# Reading a minibinder interface on a DUF971 protein

The target is a DUF971 family protein from Candidatus Kryptonia: MLCPTKIERVNDKLKFTWNDGYESVLSLKFLRDNCPCAVCSAERDESSLIKLPVSGQYEIKEINLVGNYGIQITWGDGHNTGIYDFEYLRNLKEE

The starting design is a 64-residue minibinder: PSYYEFFALGIETVKAAEEKGDPELEKKAIDFLLKVNRNPKAEKDPEINREFEELLKEYDALIS

Backbone model:
Amino acid sequence: MLCPTKIERVNDKLKFTWNDGYESVLSLKFLRDNCPCAVCSAERDESSLIKLPVSGQYEIKEINLVGNYGIQITWGDGHNTGIYDFEYLRNLKEE
Amino acid sequence: PSYYEFFALGIETVKAAEEKGDPELEKKAIDFLLKVNRNPKAEKDPEINREFEELLKEYDALIS
């Protein structure tokens, strides 16, 4: 089962070290723009919605492990409903 | 209950179950979170609402 052995904050990015030795780096902005929760997904599907910037929306307040399944990120604007399962995180690719 | 109440109970139950060493309740809470977190119609789903009530009872028992 793939899971991270280490998650590090490096400037505006998170660095994931995986139990198979792979490393991946994802920016905080990319993680927030790809939050998998139902609210964020619905907002992305709504083509007429204009999204106004919110202070702290790309800042991490807290990261919690959810069992051995994934992580919950609490953002600086208070958004906390995103559970990023490890399979999802492993398959996210930022260019 | 609203989407946010489902989420909050699920998260708090995971945390409490980990702290108290109750892996069965932890798994149930994670399974509930997964059903809710990616379901924009969760508030309208009577099965999810029933599971919420069951999980709430288990959570209350755990922390009492």
């Amino acid at each position: 089962m793939l899971c991270p052995t280490k998650i590090e904050r490096v400037n505006d990015k998170l660095k994931f070290t995986w139990n198979d030795g792979y490393e991946s780096v994802l920016s905080l902005k990319f993680l927030r723009d790809n939050c998998p929760c139902a609210v964020c997904s619905a907002e992305r599907d709504e083509s007429s919605l204009i999204k106004l910037p919110v202070s702290g929306q790309y800042e991490i307040k807290e990261i919690n492990l959810v069992g051995n399944y994934g992580i919950q990120i609490t953002w600086g604007d208070g958004h906390n409903t995103g559970i990023y399962d490890f399979e999802y995180l492993r398959n996210l690719k930022e260019e | 209950p609203s989407y946010y109440e489902f989420f909050a109970l699920g998260i708090e139950t995971v945390k409490a179950a980990e702290e108290k060493g109750d892996p069965e309740l932890e798994k149930k809470a994670i399974d509930f979170l997964l059903k809710v977190n990616r379901n924009p119609k969760a508030e309208k789903d009577p099965e999810i609402n029933r599971e919420f009530e069951e999980l709430l009872k288990e959570y209350d028992a755990l922390i009492s």

The target site spans helix residues A38, V39 and Y88, strand residues V66, Y69 and Q72, and loop residues including P36, C37, N80, T81, I83 and D85. The binder meets it with two helices and the loop that follows them.

All structures and binding outcomes here are computed, not measured. Every change is to the binder, and each variant is built on and compared with the working design, the best so far.

## E18L

Binder E18, in helix 1, only grazes target G67. How does E18L affect binding?

Prediction: Impaired binding.

The variant has no reliable docking pose. So faint a contact does not explain the decline.

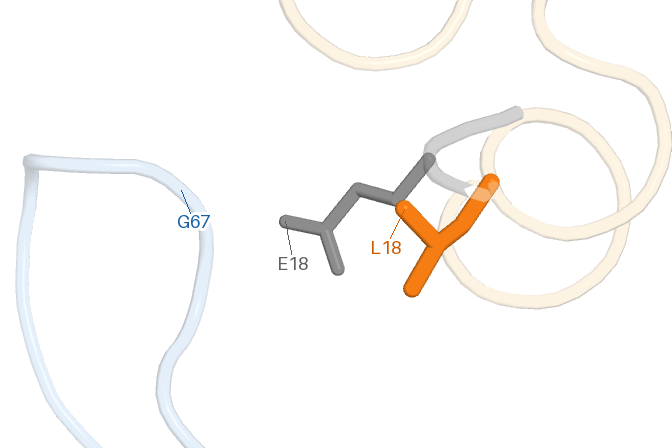
E18L near target G67, with the old side chain gray, the new one orange and target residues blue. The close-ups each come from a single predicted structure, whose polar contacts are dashed; only those that persist from model to model count as bonds in the text.

## F7Y+E18L+L34F

In helix 1, F7 rests on target Q72, N80, T81 and I83, and E18 grazes G67. In helix 2, L34 meets target Y69. Should we expect these changes to help?

Prediction: No, expect a decline.

No convincing complex emerges. E18L already hurts alone, so the aromatic swaps cannot be judged.

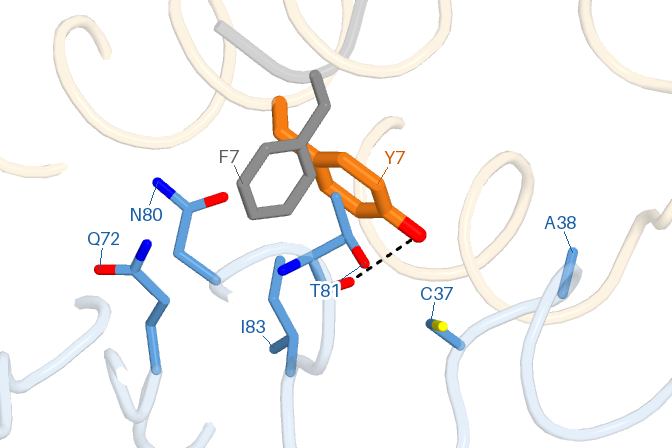
F7Y with target Q72, N80, T81 and I83.

## Y3S

Y3, early in helix 1, lies against target A38, V39 and T81. Does serine raise, lower or preserve binding?

Prediction: It lowers binding.

The pose becomes uncertain. This particular interface may rely on the ring's packing.

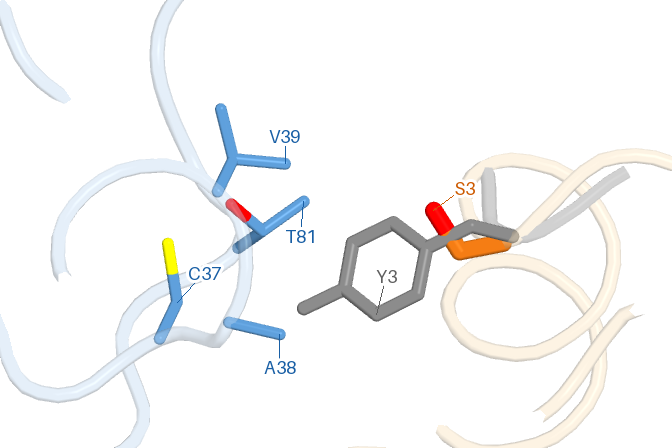
Y3S overlaid on the earlier pose, with target A38, V39 and T81.

## F7R

F7 covers target Q72, N80, T81 and I83. What is the effect of arginine?

Prediction: Negative.

The binder finds no dependable placement. A charge probably sits poorly against nonpolar I83.

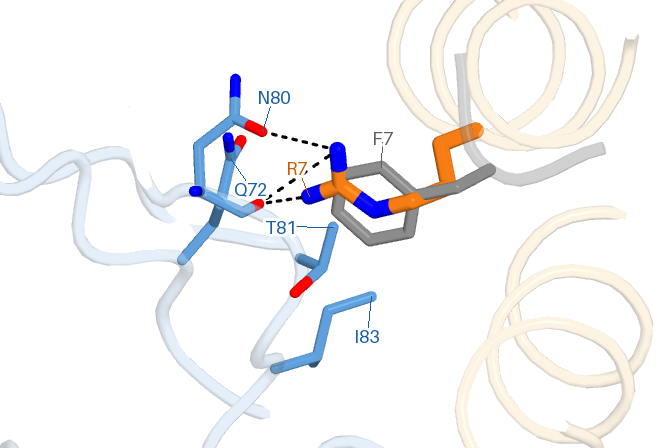
F7R with target Q72, N80, T81 and I83.

## Y4R

Y4, in helix 1, leans on target T81. What happens to binding with Y4R?

Prediction: Binding is impaired.

Docking is unresolved. Threonine's methyl group may favor a nonpolar partner over a charged one.

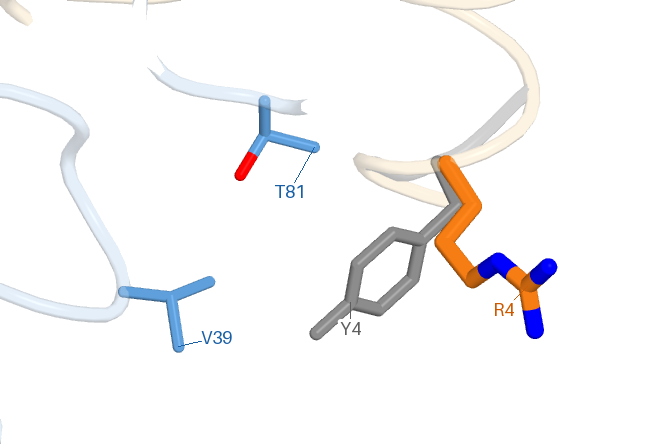
Y4R overlaid on the earlier pose, with target V39 and T81.

## Y4L+F7T+L34M

Y4 touches target T81, F7 spans Q72, N80, T81 and I83, and L34 meets Y69. Would replacing all three improve the binder?

Prediction: Yes, improvement expected.

L4 and M34 keep the same partners, while T7 touches only I83. Binder I11 gains target I83, V14 gains V66, and N37 hydrogen-bonds to Y69, although Y3 and I30 lose some packing. Smaller side chains may let helix 1 settle differently, but no single change can take the credit. This becomes the working design.

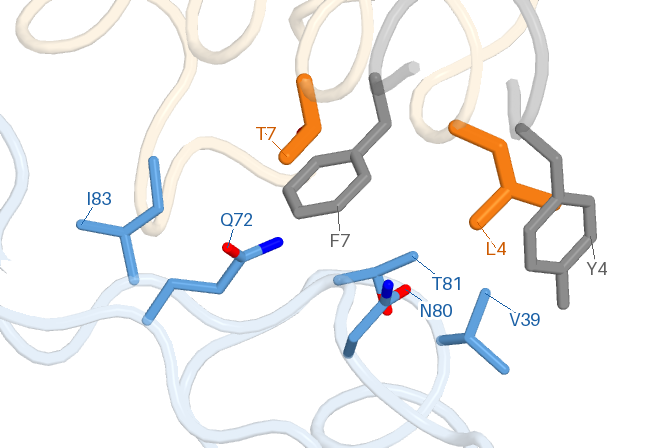
F7T and Y4L with target V39, Q72, N80, T81 and I83.

## T7N+V14M+P40Q

T7 contacts target I83, V14 in helix 1 contacts V66, and loop residue P40 brushes A38. Does binding rise, fall or hold?

Prediction: It falls.

N7 moves to target T81, M14 keeps V66, and Q40 packs against A38 and A42 and hydrogen-bonds to S41. Binder N37 loses its bond to Y69, which may outweigh the additions.

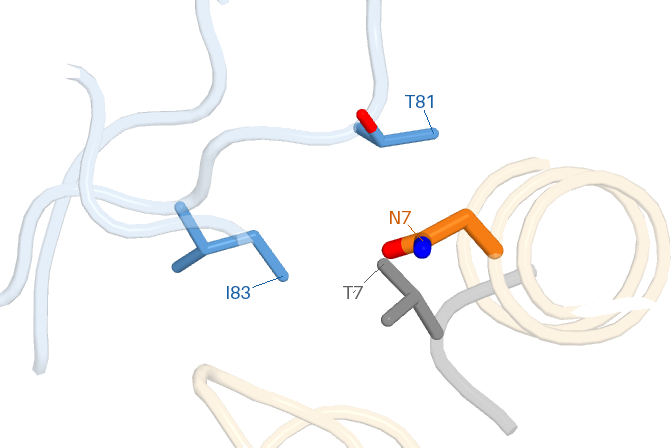
T7N with target T81 and I83.

## Y3D+T7S+L33D

Y3 now lies on target C37 and A38, while T7 and helix 2's L33 both contact I83. What is the combined effect?

Prediction: Strongly negative.

No credible pose remains. Aspartate beside nonpolar I83 is a plausible culprit, though it is not isolated.

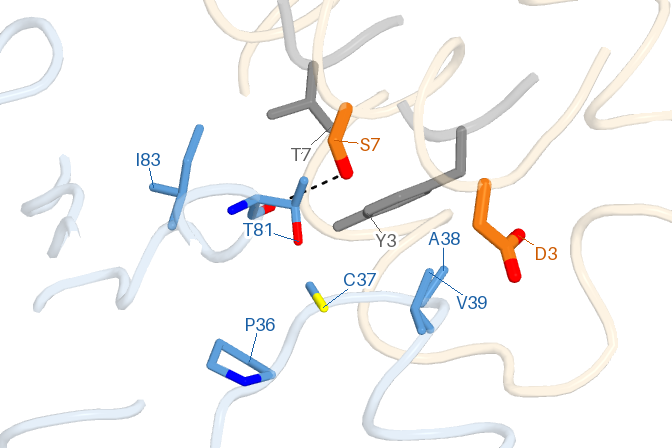
Y3D and T7S with target C37, A38, T81 and I83.

## Y3K

Y3 rests against target C37 and A38. How does binding respond to lysine?

Prediction: It is impaired.

The binder shifts, putting K3 on target V39 and giving binder K15 a salt bridge to E62. It loses the I11–I83 and V14–V66 contacts and the N37–Y69 hydrogen bond, which the new bridge apparently cannot replace.

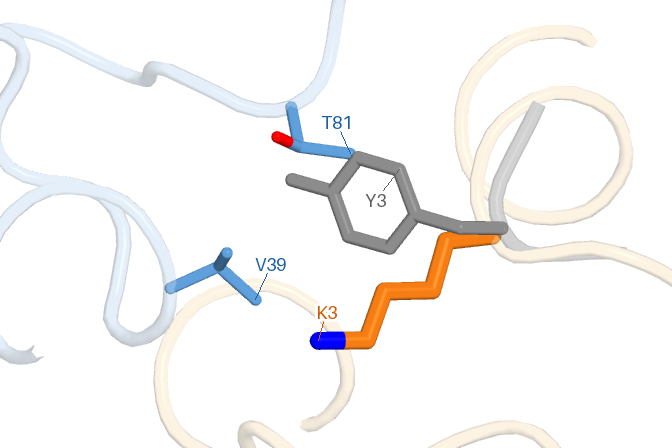
Y3K with target V39 and T81, the old binder overlaid on the new pose.

## I11M

I11, midway along helix 1, touches target Q72 and I83. Should methionine improve the binder?

Prediction: Yes, expect a gain.

M11 keeps Q72 and trades I83 for V66. Binder I30 also picks up V66 while leaving Y69, and V14 loses V66. Methionine's longer, flexible chain probably suits the reach across the target's strands. I11M joins the working design.

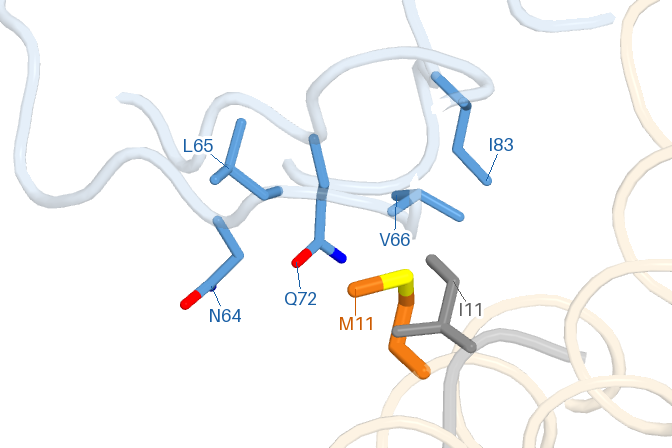
I11M with target V66, Q72 and I83.

## T7F+N37Q+R38K

T7 now touches target T81. In the binder's loop, N37 hydrogen-bonds to Y69, D85 and the I83 backbone, while R38 packs against P36 and Y88 and forms a salt bridge with D85. Do these changes raise, lower or preserve binding?

Prediction: They lower it.

F7 regains its broad footprint. Q37 keeps the I83 backbone bond and adds a backbone bond to target A38, but loses Y69 and D85. K38 merely skims A38. Keeping the same chemical class evidently does not keep the geometry, and losing D85 likely costs binding.

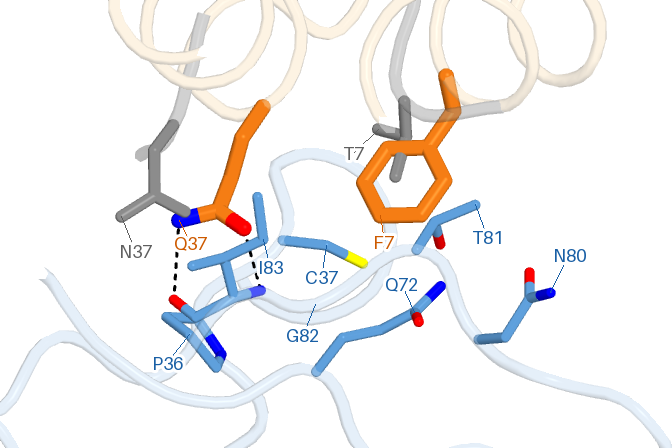
N37Q and T7F with target P36, C37, Q72, N80, T81 and I83.

## Y3L+K15Y+N39V

Y3 contacts target C37, A38 and T81. K15 in helix 1 grazes N64, and loop residue N39 grazes A38. What is the effect of changing all three?

Prediction: Strongly negative.

The complex has no trustworthy arrangement, and the old contacts do not reveal why.

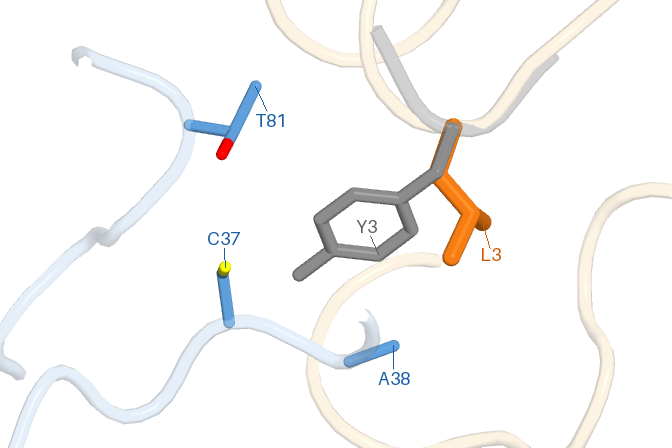
Y3L overlaid on the earlier pose, with target C37, A38 and T81.

## K15V+L33A+N37G

K15 skims target N64, L33 lies on I83, and N37 bonds to Y69, D85 and the I83 backbone. How does binding fare?

Prediction: Greatly impaired.

No clear pose survives. Alanine shortens a nonpolar contact and glycine removes the hydrogen-bonding side chain, so either could be responsible.

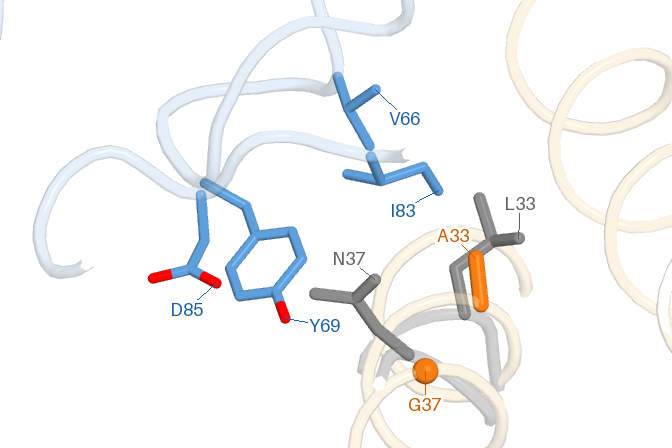
N37G and L33A overlaid on the earlier pose, with target Y69, I83 and D85.

## M11F+L33Y+N39H

M11 meets target V66 and Q72, L33 meets I83, and N39 brushes A38. Would three rings improve the binder?

Prediction: No, expect a steep decline.

Docking becomes unreliable. Rigid rings may crowd places that suit aliphatic chains, though their effects cannot be separated.

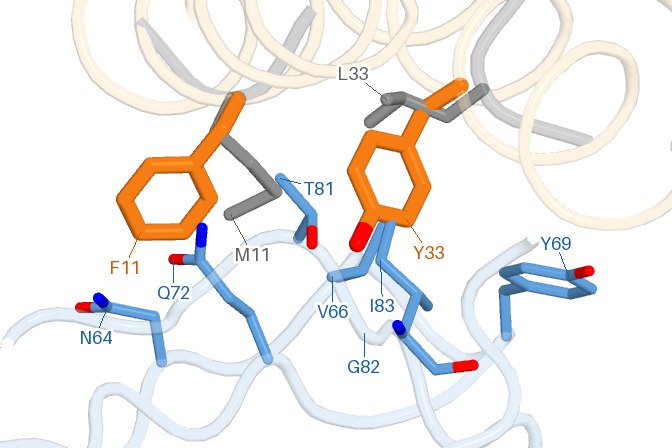
M11F and L33Y overlaid on the earlier pose, with target V66, Y69, Q72 and I83.

## Y3S on the updated design

Y3 packs against target C37, A38 and T81. With L4, T7, M11 and M34 in place, does serine raise, lower or preserve binding?

Prediction: It raises binding greatly.

S3 hardly reaches A38, and the binder repositions. L4 gains target V39, and T7 and M11 gain I83, while the T7–T81, I30–V66 and N37–I83 packing goes. The same change hurt the starting design, so context matters: removing the ring may free the remodelled helix to seat better. Y3S is carried forward.

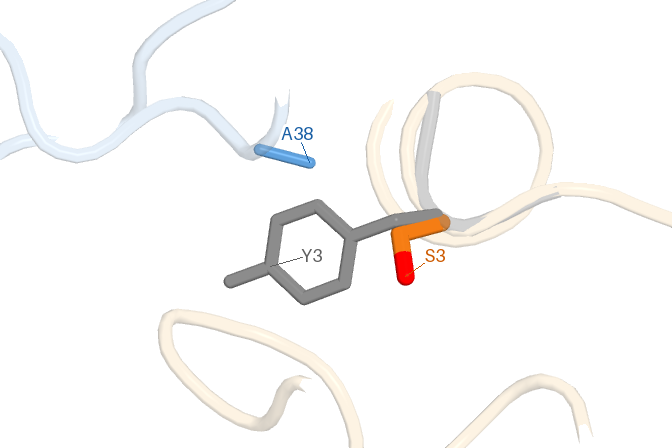
Y3S near target A38, the old binder overlaid on the new pose.

## R38E

Binder R38 rests on target P36 and Y88 and pairs with D85. What is the effect of reversing its charge?

Prediction: Strongly negative.

E38 only grazes target A38, and the salt bridge is gone. The pose shifts, taking L4 off V39 and T81 and T7 off I83, with both moving toward N80. Repulsion from D85 is a likely cause.

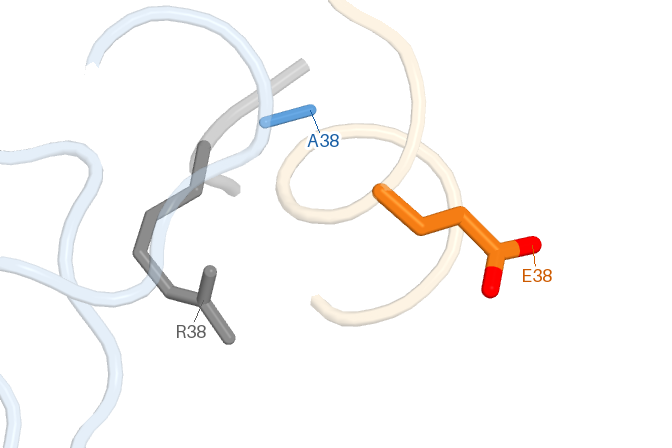
R38E near target A38, the old binder overlaid on the new pose.

## V14T+E18K+L33E

V14 touches target V66, E18 skims G67, and L33 sits against Y69 and I83. What happens to binding with these changes?

Prediction: It is severely impaired.

The binder has no well-defined pose. Polar groups replacing nonpolar contacts probably contribute, especially glutamate at 33.

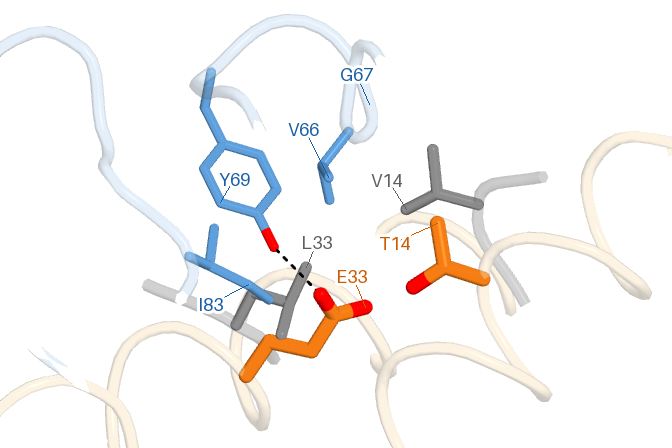
L33E and V14T with target V66, G67, Y69 and I83.

## What this target wants

The best design carries Y3S+Y4L+F7T+I11M+L34M, with a confidently modelled interface and far better predicted binding than the start: PSSLEFTALGMETVKAAEEKGDPELEKKAIDFLMKVNRNPKAEKDPEINREFEELLKEYDALIS

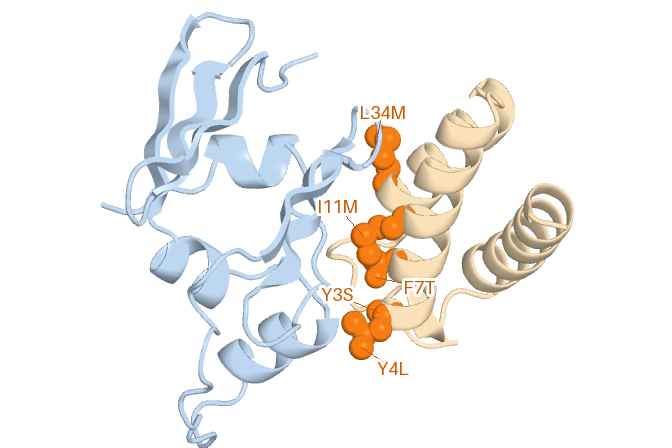
The final complex, with the target pale blue, the binder pale orange and changed side chains as orange spheres.

The predictions favor aliphatic packing from both helices. Binder L4 covers target V39 and T81, T7 meets I83, and flexible M11 spans V66, Q72 and I83. V14 adds to the packing on V66, L33 covers Y69 and I83, and M34 rests on Y69. Small serine suits position 3, but only once the rest is remodelled.

In the loop, they favor asparagine at 37, hydrogen-bonding to target Y69, D85 and the I83 backbone, and arginine at 38, pairing with D85 and lying against P36 and Y88.

They disfavor an acid at 38 and, in the designs tested, lysine at 3, arginine at 4 or 7, and leucine at 18. Every variant replacing L33 is predicted to bind far worse, although each also carries other changes.